# Substitutions in a minibinder against a DUF952 protein

The target was a DUF952 domain-containing protein from Actinomycetes.

Target sequence: MIYHLAEPADWEQAHDSGAYDSSTRGIRLEQQGFIHACKDHDQLKRVAQTIYADKPQLLLLTMDEEKLEAAGLEVRYEPGDSRDPNSEVFPHIYGGAIPLDLIECERYQA

Starting binder sequence: GVPILSKEEFIEYMRVLRNFIEDLGPEPLRFFLRVLEENRKNNDLSEDDRREVDEVIEAIRREIEEKEN

Structure prediction before any mutation:
């Protein structure tokens, strides 16, 4: 399982289009080339407490890597800072927007 | 206003943020730049920590320029 923190507005937009295409704050799949994710709950908690510290309401999106791969998406584990190969590694989801039926959504409980 | 963090919280915040500079849009990057600048002033950082924070601040400024140009 890999995880993504979503803002409610981006999730609502995904319902209108049928697939999720946001990445980290202020950037979308078409700009970034991938959707950013977290490898485990510890990484997710740190991202929530820093990158989203000012956001009181977030959604937790949970995805199965094997199901993503079966649908033609690719999960790559890459350094968060592309200029530092020793930086913390995060899963990045390539290949397009994520169909909603591959995503389990719930409120994020800090 | 921007959050005011203890020294320890601020260094952890900056180190996590460093992994996301390329993954953030210009508007969030401006918010984070304000957080870093305010907390740099409000904390008595070691020379090494100050250098590390200043490197992140410069990286954010460069990224904003690249994404808006």
């Amino acid at each position: 399982m890999i995880y993504h923190l979503a803002e409610p507005a981006d999730w609502e937009q995904a319902h209108d289009s049928g697939a999720y295409d946001s990445s980290t704050r202020g950037i979308r799949l078409e700009q970034q080339g991938f959707i950013h994710a977290c490898k485990d709950h510890d990484q997710l908690k740190r991202v929530a407490q820093t990158i989203y510290a000012d956001k009181p309401q977030l959604l937790l999106l949970t995805m199965d890597e094997e199901k993503l791969e079966a649908a033609g998406l690719e999960v790559r584990y890459e350094p968060g800072d592309s200029r530092d190969p020793n930086s913390e590694v995060f899963p990045h989801i390539y290949g397009g927007a994520i169909p909603l039926d591959l995503i389990e959504c719930e409120r994020y409980q800090a | 206003g921007v959050p005011i963090l203890s020294k320890e919280e601020f260094i952890e915040y900056m180190r996590v943020l460093r992994n996301f500079i390329e993954d953030l849009g210009p508007e969030p990057l401006r918010f984070f730049l304000r957080v870093l600048e305010e907390n740099r002033k409000n904390n008595d950082l070691s020379e090494d920590d100050r250098r590390e924070v200043d490197e992140v601040i410069e990286a954010i400024r460069r990224e904003i320029e690249e994404k808006e140009n």

All structures and all gains or losses in binding described here were computed, and none was checked by experiment.

1. The first mutant, L17H/D23M, changed two residues of the starting binder, which served as the template. Leu17, in helix 1, had rested against the target's Ile51, and Asp23 had hydrogen-bonded to the target's Gln32. Predicted affinity fell, and the template was kept. Met23 reached the target's Thr24, His36 and Phe90, but His17 moved over to Thr50, from which the binder's Tyr13 and Val16 withdrew. A polar ring may be a poor replacement for leucine here, although the two substitutions cannot be judged separately.

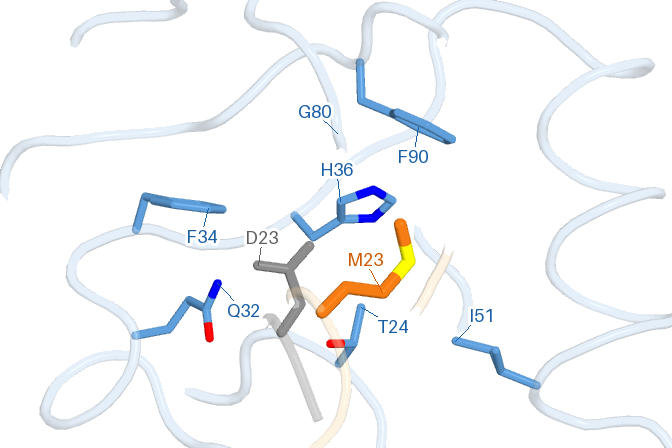
D23M with target residues including Thr24, Gln32, His36 and Phe90; the old side chain is gray, the new one orange and the target's residues blue. Here and below, any dashes link polar atoms that lie close in one sampled model; the text goes by what most predictions agree on, which may be fewer bonds.

2. R18K replaced an arginine in helix 1 that only grazed the target's Asp81. Predicted affinity was essentially unchanged, and the template stayed. Lysine kept both the positive charge and the marginal contact, which probably explains the lack of effect.

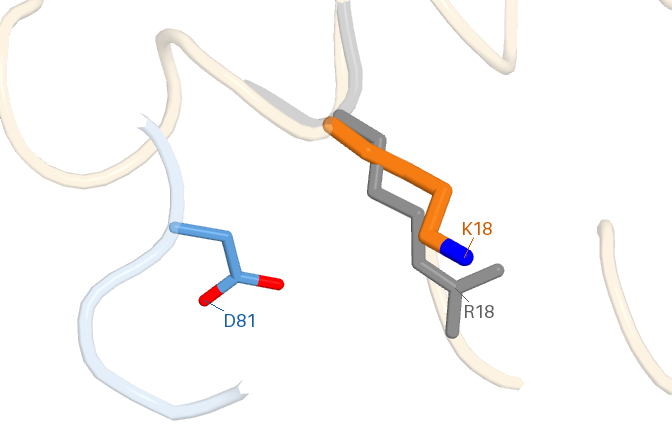
R18K beside the target's Asp81.

3. R18Y put an aromatic ring at the same position, on the edge of Asp81. This mutant ranked lower and was dropped. Tyr18 lay against the target's Asp81 and Asp84 and hydrogen-bonded to both, while the binder's Asn19 lost contact with Gly80. Beside two carboxylates, a positive charge may be worth more than added hydrogen bonds.

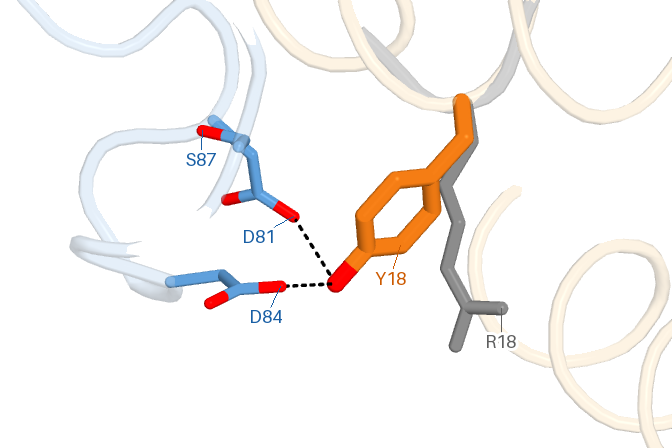
R18Y with the target's Asp81, Asp84 and Ser87.

4. F31V shortened a side chain in helix 2 that had leaned on the target's Asp54. Predicted affinity was lower, so Phe31 remained. Val31 made no lasting contact with the target, and the binder's Pro28 came away from Gly26. Valine was probably too short to span the gap, and it is also a mediocre helix former.

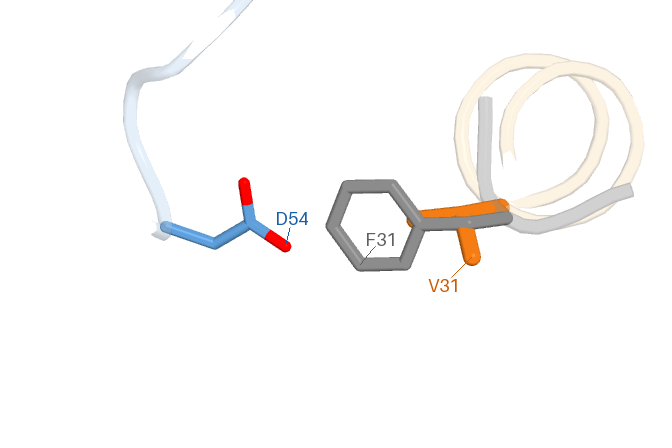
F31V and the target's Asp54.

5. Next along helix 2, Phe32 sat against the target's Ile51, and F32W enlarged its ring. The mutant came out far behind in the prediction and was discarded. No reliable binding mode emerged, so there were no contacts to interpret. The indole may simply have been too bulky for the space.

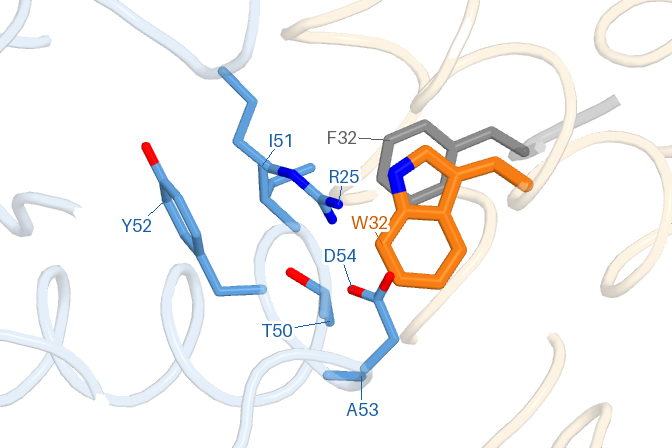
F32W with target residues including Arg25, Thr50, Ile51 and Asp54.

6. F31Y added a hydroxyl to the ring that lay on the target's Asp54. Predicted affinity rose, and this mutant became the template. Tyr31 made the same contact with no new hydrogen bond, so the contacts do not account for the gain. Tyrosine keeps the reach that valine lacked, and its polar tip may suit the surroundings of an aspartate.

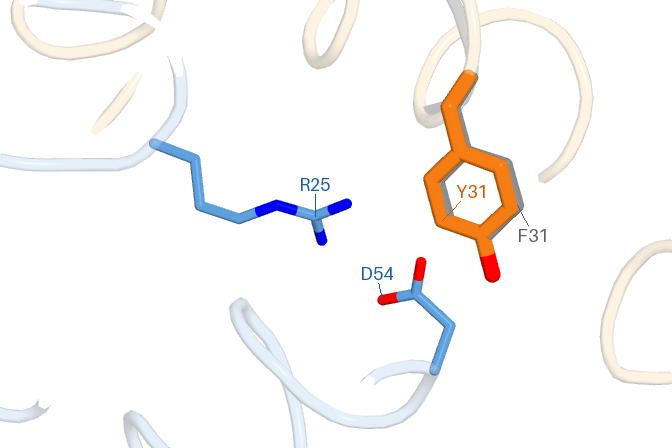
F31Y with the target's Arg25 and Asp54.

7. L17A trimmed the helix 1 leucine that met the target's Ile51. Predicted affinity fell steeply, and the leucine was retained. Ala17 hardly reached Ile51, and although the binder's Phe20 picked up Thr24, Pro28 lost Gly26. A methyl group presumably left a gap over this hydrophobic surface.

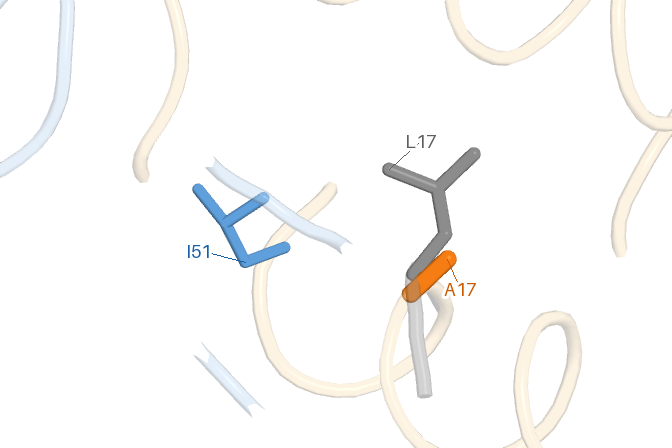
L17A and the target's Ile51.

8. F20I/E22D altered two positions in helix 1. Phe20 had nestled among the target's His36, Val47, Ile51 and Phe90, while Glu22 had hydrogen-bonded to Ser82 and its backbone, close to the like-charged Asp81. The mutant ranked much lower and was set aside. The complex could not be modelled with confidence. Isoleucine might underfill the pocket and aspartate might fall short of Ser82, but either or both could have been responsible.

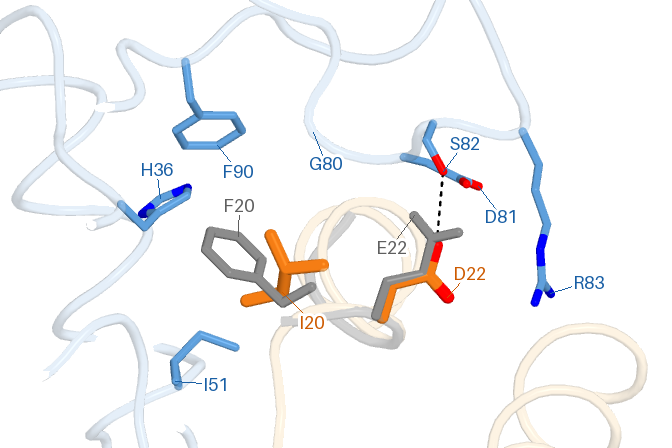
F20I/E22D with target residues including His36, Ile51, Asp81, Ser82 and Phe90.

9. F32Y placed a hydroxyl on the phenylalanine that covered the target's Ile51. Predicted affinity was much lower, and the template stood. Tyr32 still touched Ile51 and added hydrogen bonds to its backbone and to the target's Arg25, so the contacts alone do not explain the loss. Together with the tryptophan result, this suggests a snug site that tolerates little extra bulk or polarity.

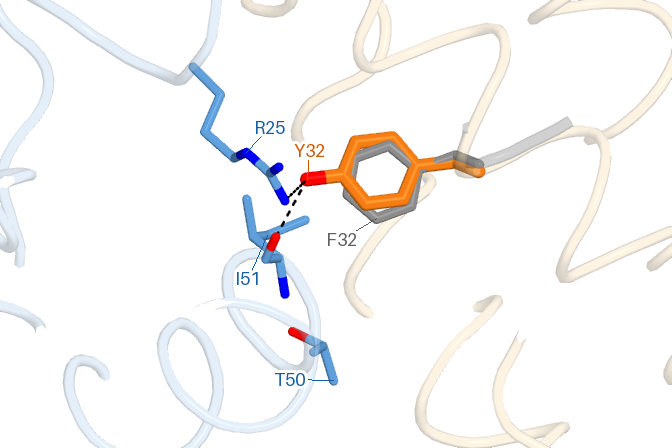
F32Y with the target's Arg25, Thr50 and Ile51.

10. F20M/G25S exchanged the ring in the target's His36, Val47, Ile51 and Phe90 pocket for a flexible chain. It also changed the loop glycine whose backbone hydrogen-bonded to that of the target's Arg25. In the prediction this mutant finished far behind, and neither substitution was kept. Its placement on the target was uncertain. Loss of Phe20 was common to this mutant and F20I/E22D, which casts suspicion on it, but it was never tested alone.

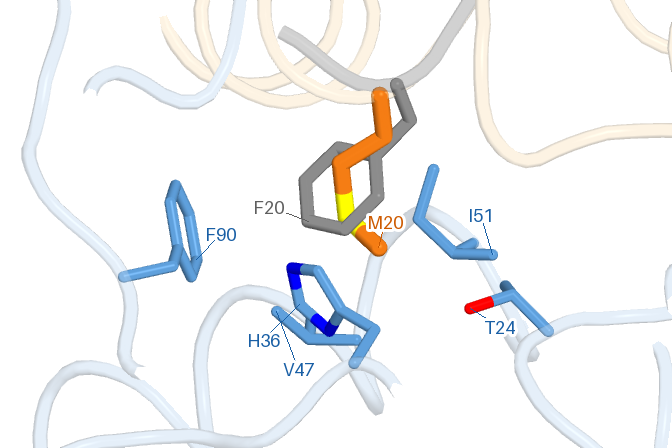
F20M with the target's Thr24, His36, Val47, Ile51 and Phe90.

11. E22P removed the glutamate that hydrogen-bonded to the target's Ser82, next to Asp81. Predicted affinity fell sharply, so Glu22 stayed. Pro22 merely brushed the target's Ile27, Gln32 and Asp81, and the bonds to Ser82 were gone. Any relief of charge repulsion was probably outweighed by that loss, or by the strain of a proline in helix 1.

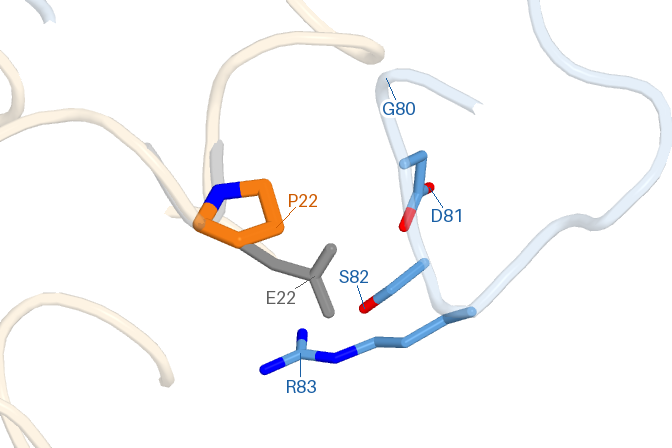
E22P with the target's Gly80, Asp81, Ser82 and Arg83.

12. P28R replaced the proline near the start of helix 2, which had rested on the target's Arg25 and Gly26. The mutant ranked lower and was not carried forward. Arg28 formed a salt bridge with the target's Asp54 but also pressed against the like-charged Arg25. Elsewhere, the binder's Arg18 gained salt bridges, while Glu22 lost its bond to the Ser82 backbone and Leu24 left Thr24. Repulsion and the loss of proline's rigidity may have cost more than the ion pairs returned.

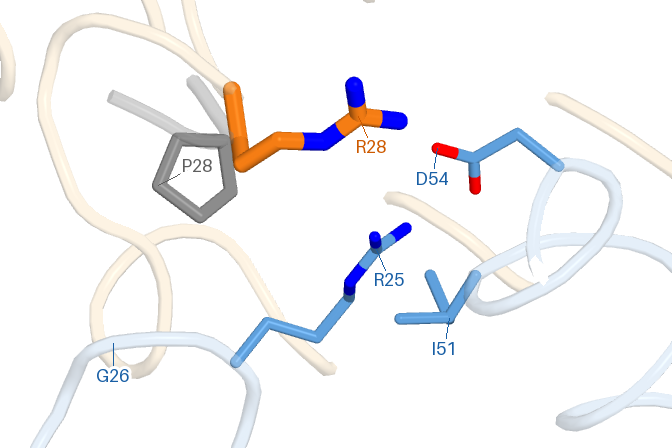
P28R with the target's Arg25, Gly26, Ile51 and Asp54.

13. N19L made a polar residue in helix 1 hydrophobic, where asparagine had touched the target's Gly80 and Phe90. Predicted affinity was higher, and the mutant took over as the template, with Tyr31 retained. Leu19 lay against the target's Glu88 and Phe90. Leucine is likely a better partner than an amide for the Phe90 ring, and it also favors a helix.

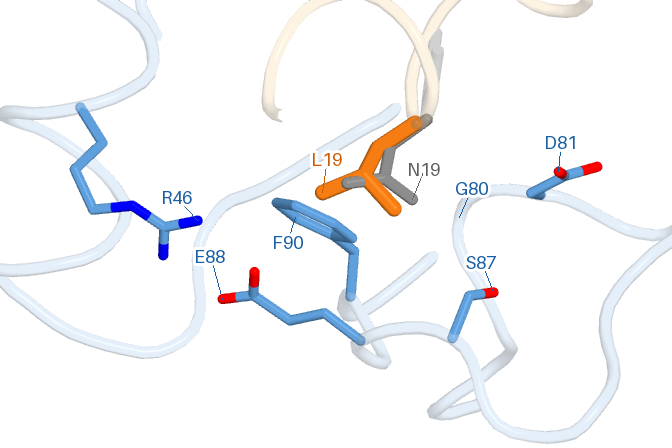
N19L with target residues including Gly80, Glu88 and Phe90.

14. E65R reversed a charge in helix 3, at a position with no persistent contact with the target. The mutant ranked about level with the template, which was kept. Arg65 also stayed clear of the target, so its charge probably mattered little.

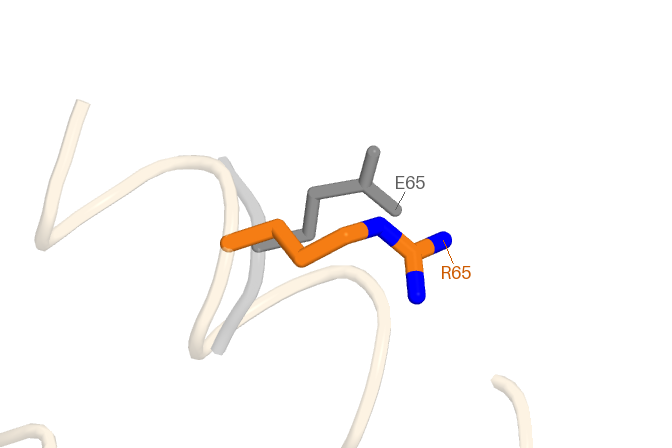
E65R, with no target residue near enough to be drawn.

15. Y13M/G25D changed Tyr13, which lay on the target's Thr50 from helix 1, and the loop residue Gly25, whose backbone bonded to the target's Arg25. The pair came out ahead in the prediction, and both substitutions entered the template. Met13 kept the Thr50 contact, while Asp25 gave up the backbone bond to lie against the target's Ile27 and hydrogen-bond to Gln31. The binder's Val16 and Leu17 settled onto Ile51, and Phe20 reached Thr24. The new polar anchor or closer seating of helix 1 could explain the gain, but neither substitution can be credited alone.

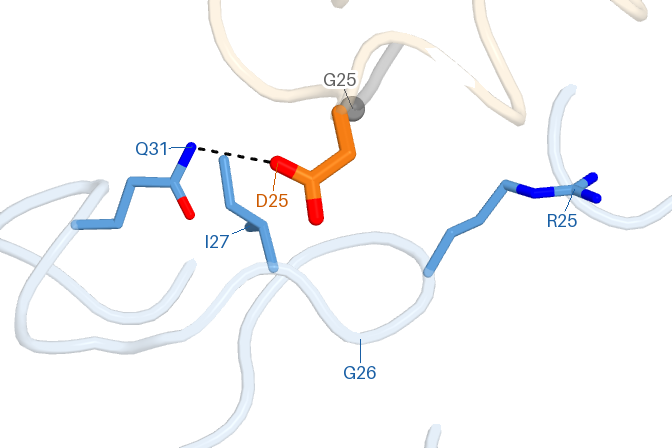
G25D with the target's Arg25, Gly26, Ile27 and Gln31.

16. L19Y enlarged the leucine that by then touched the target's Gly80, Glu88 and Phe90. Predicted affinity fell a long way, and Leu19 was retained. Tyr19 kept those partners and added Ser87, but the binder's Glu22 lost its bond to the Ser82 backbone and Asp25 its bond to Gln31. The larger ring may have nudged the binder out of position for these hydrogen bonds.

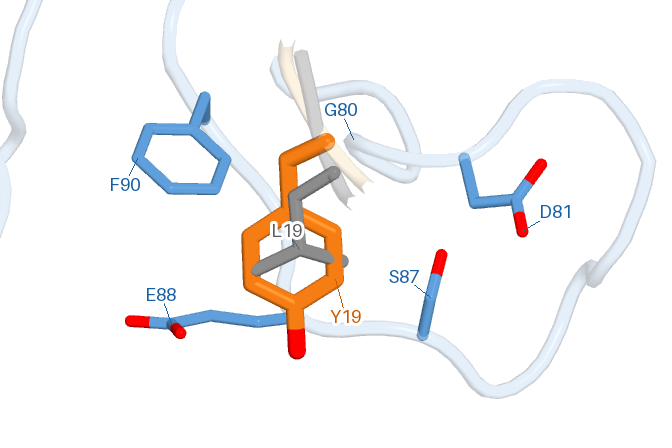
L19Y with the target's Gly80, Asp81, Ser87, Glu88 and Phe90.

The best design overall was Y13M/N19L/G25D/F31Y. Its predicted affinity was far higher than that of the starting binder, and its interface was modelled with confidence.

Final binder sequence: GVPILSKEEFIEMMRVLRLFIEDLDPEPLRYFLRVLEENRKNNDLSEDDRREVDEVIEAIRREIEEKEN

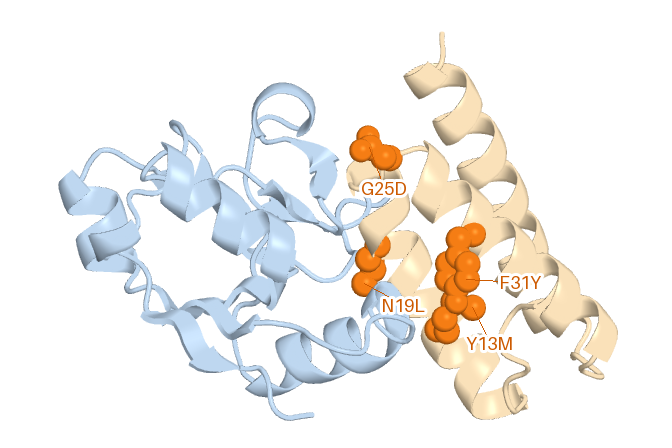
The final complex, with the target in pale blue, the binder in pale orange and the side chains that differ from the start as orange spheres.

For this target, the predictions favored a closely fitted hydrophobic center. On the binder, that meant Leu17 and Phe32 against the target's Ile51, and a medium-sized aliphatic residue, Leu19, against Phe90. Phe20 filled the pocket around the target's His36, Val47, Ile51 and Phe90, although it was only ever replaced in double mutants. Around this center, they favored Tyr31 on the target's Asp54, Glu22 bonded to Ser82, Pro28 on Arg25, and arginine or lysine at binder position 18 near Asp81. Met13 on the target's Thr50 and Asp25 bonded to Gln31 were favored as a pair.

The predictions argued against shrinking binder positions 17 or 31, placing tyrosine at 18, 19 or 32, or enlarging 32 to tryptophan. Proline at 22 and arginine at 28 were also disfavored. Several mutants gained hydrogen bonds or salt bridges and still ranked lower, so added polar contacts appeared to be a poor trade for a good fit.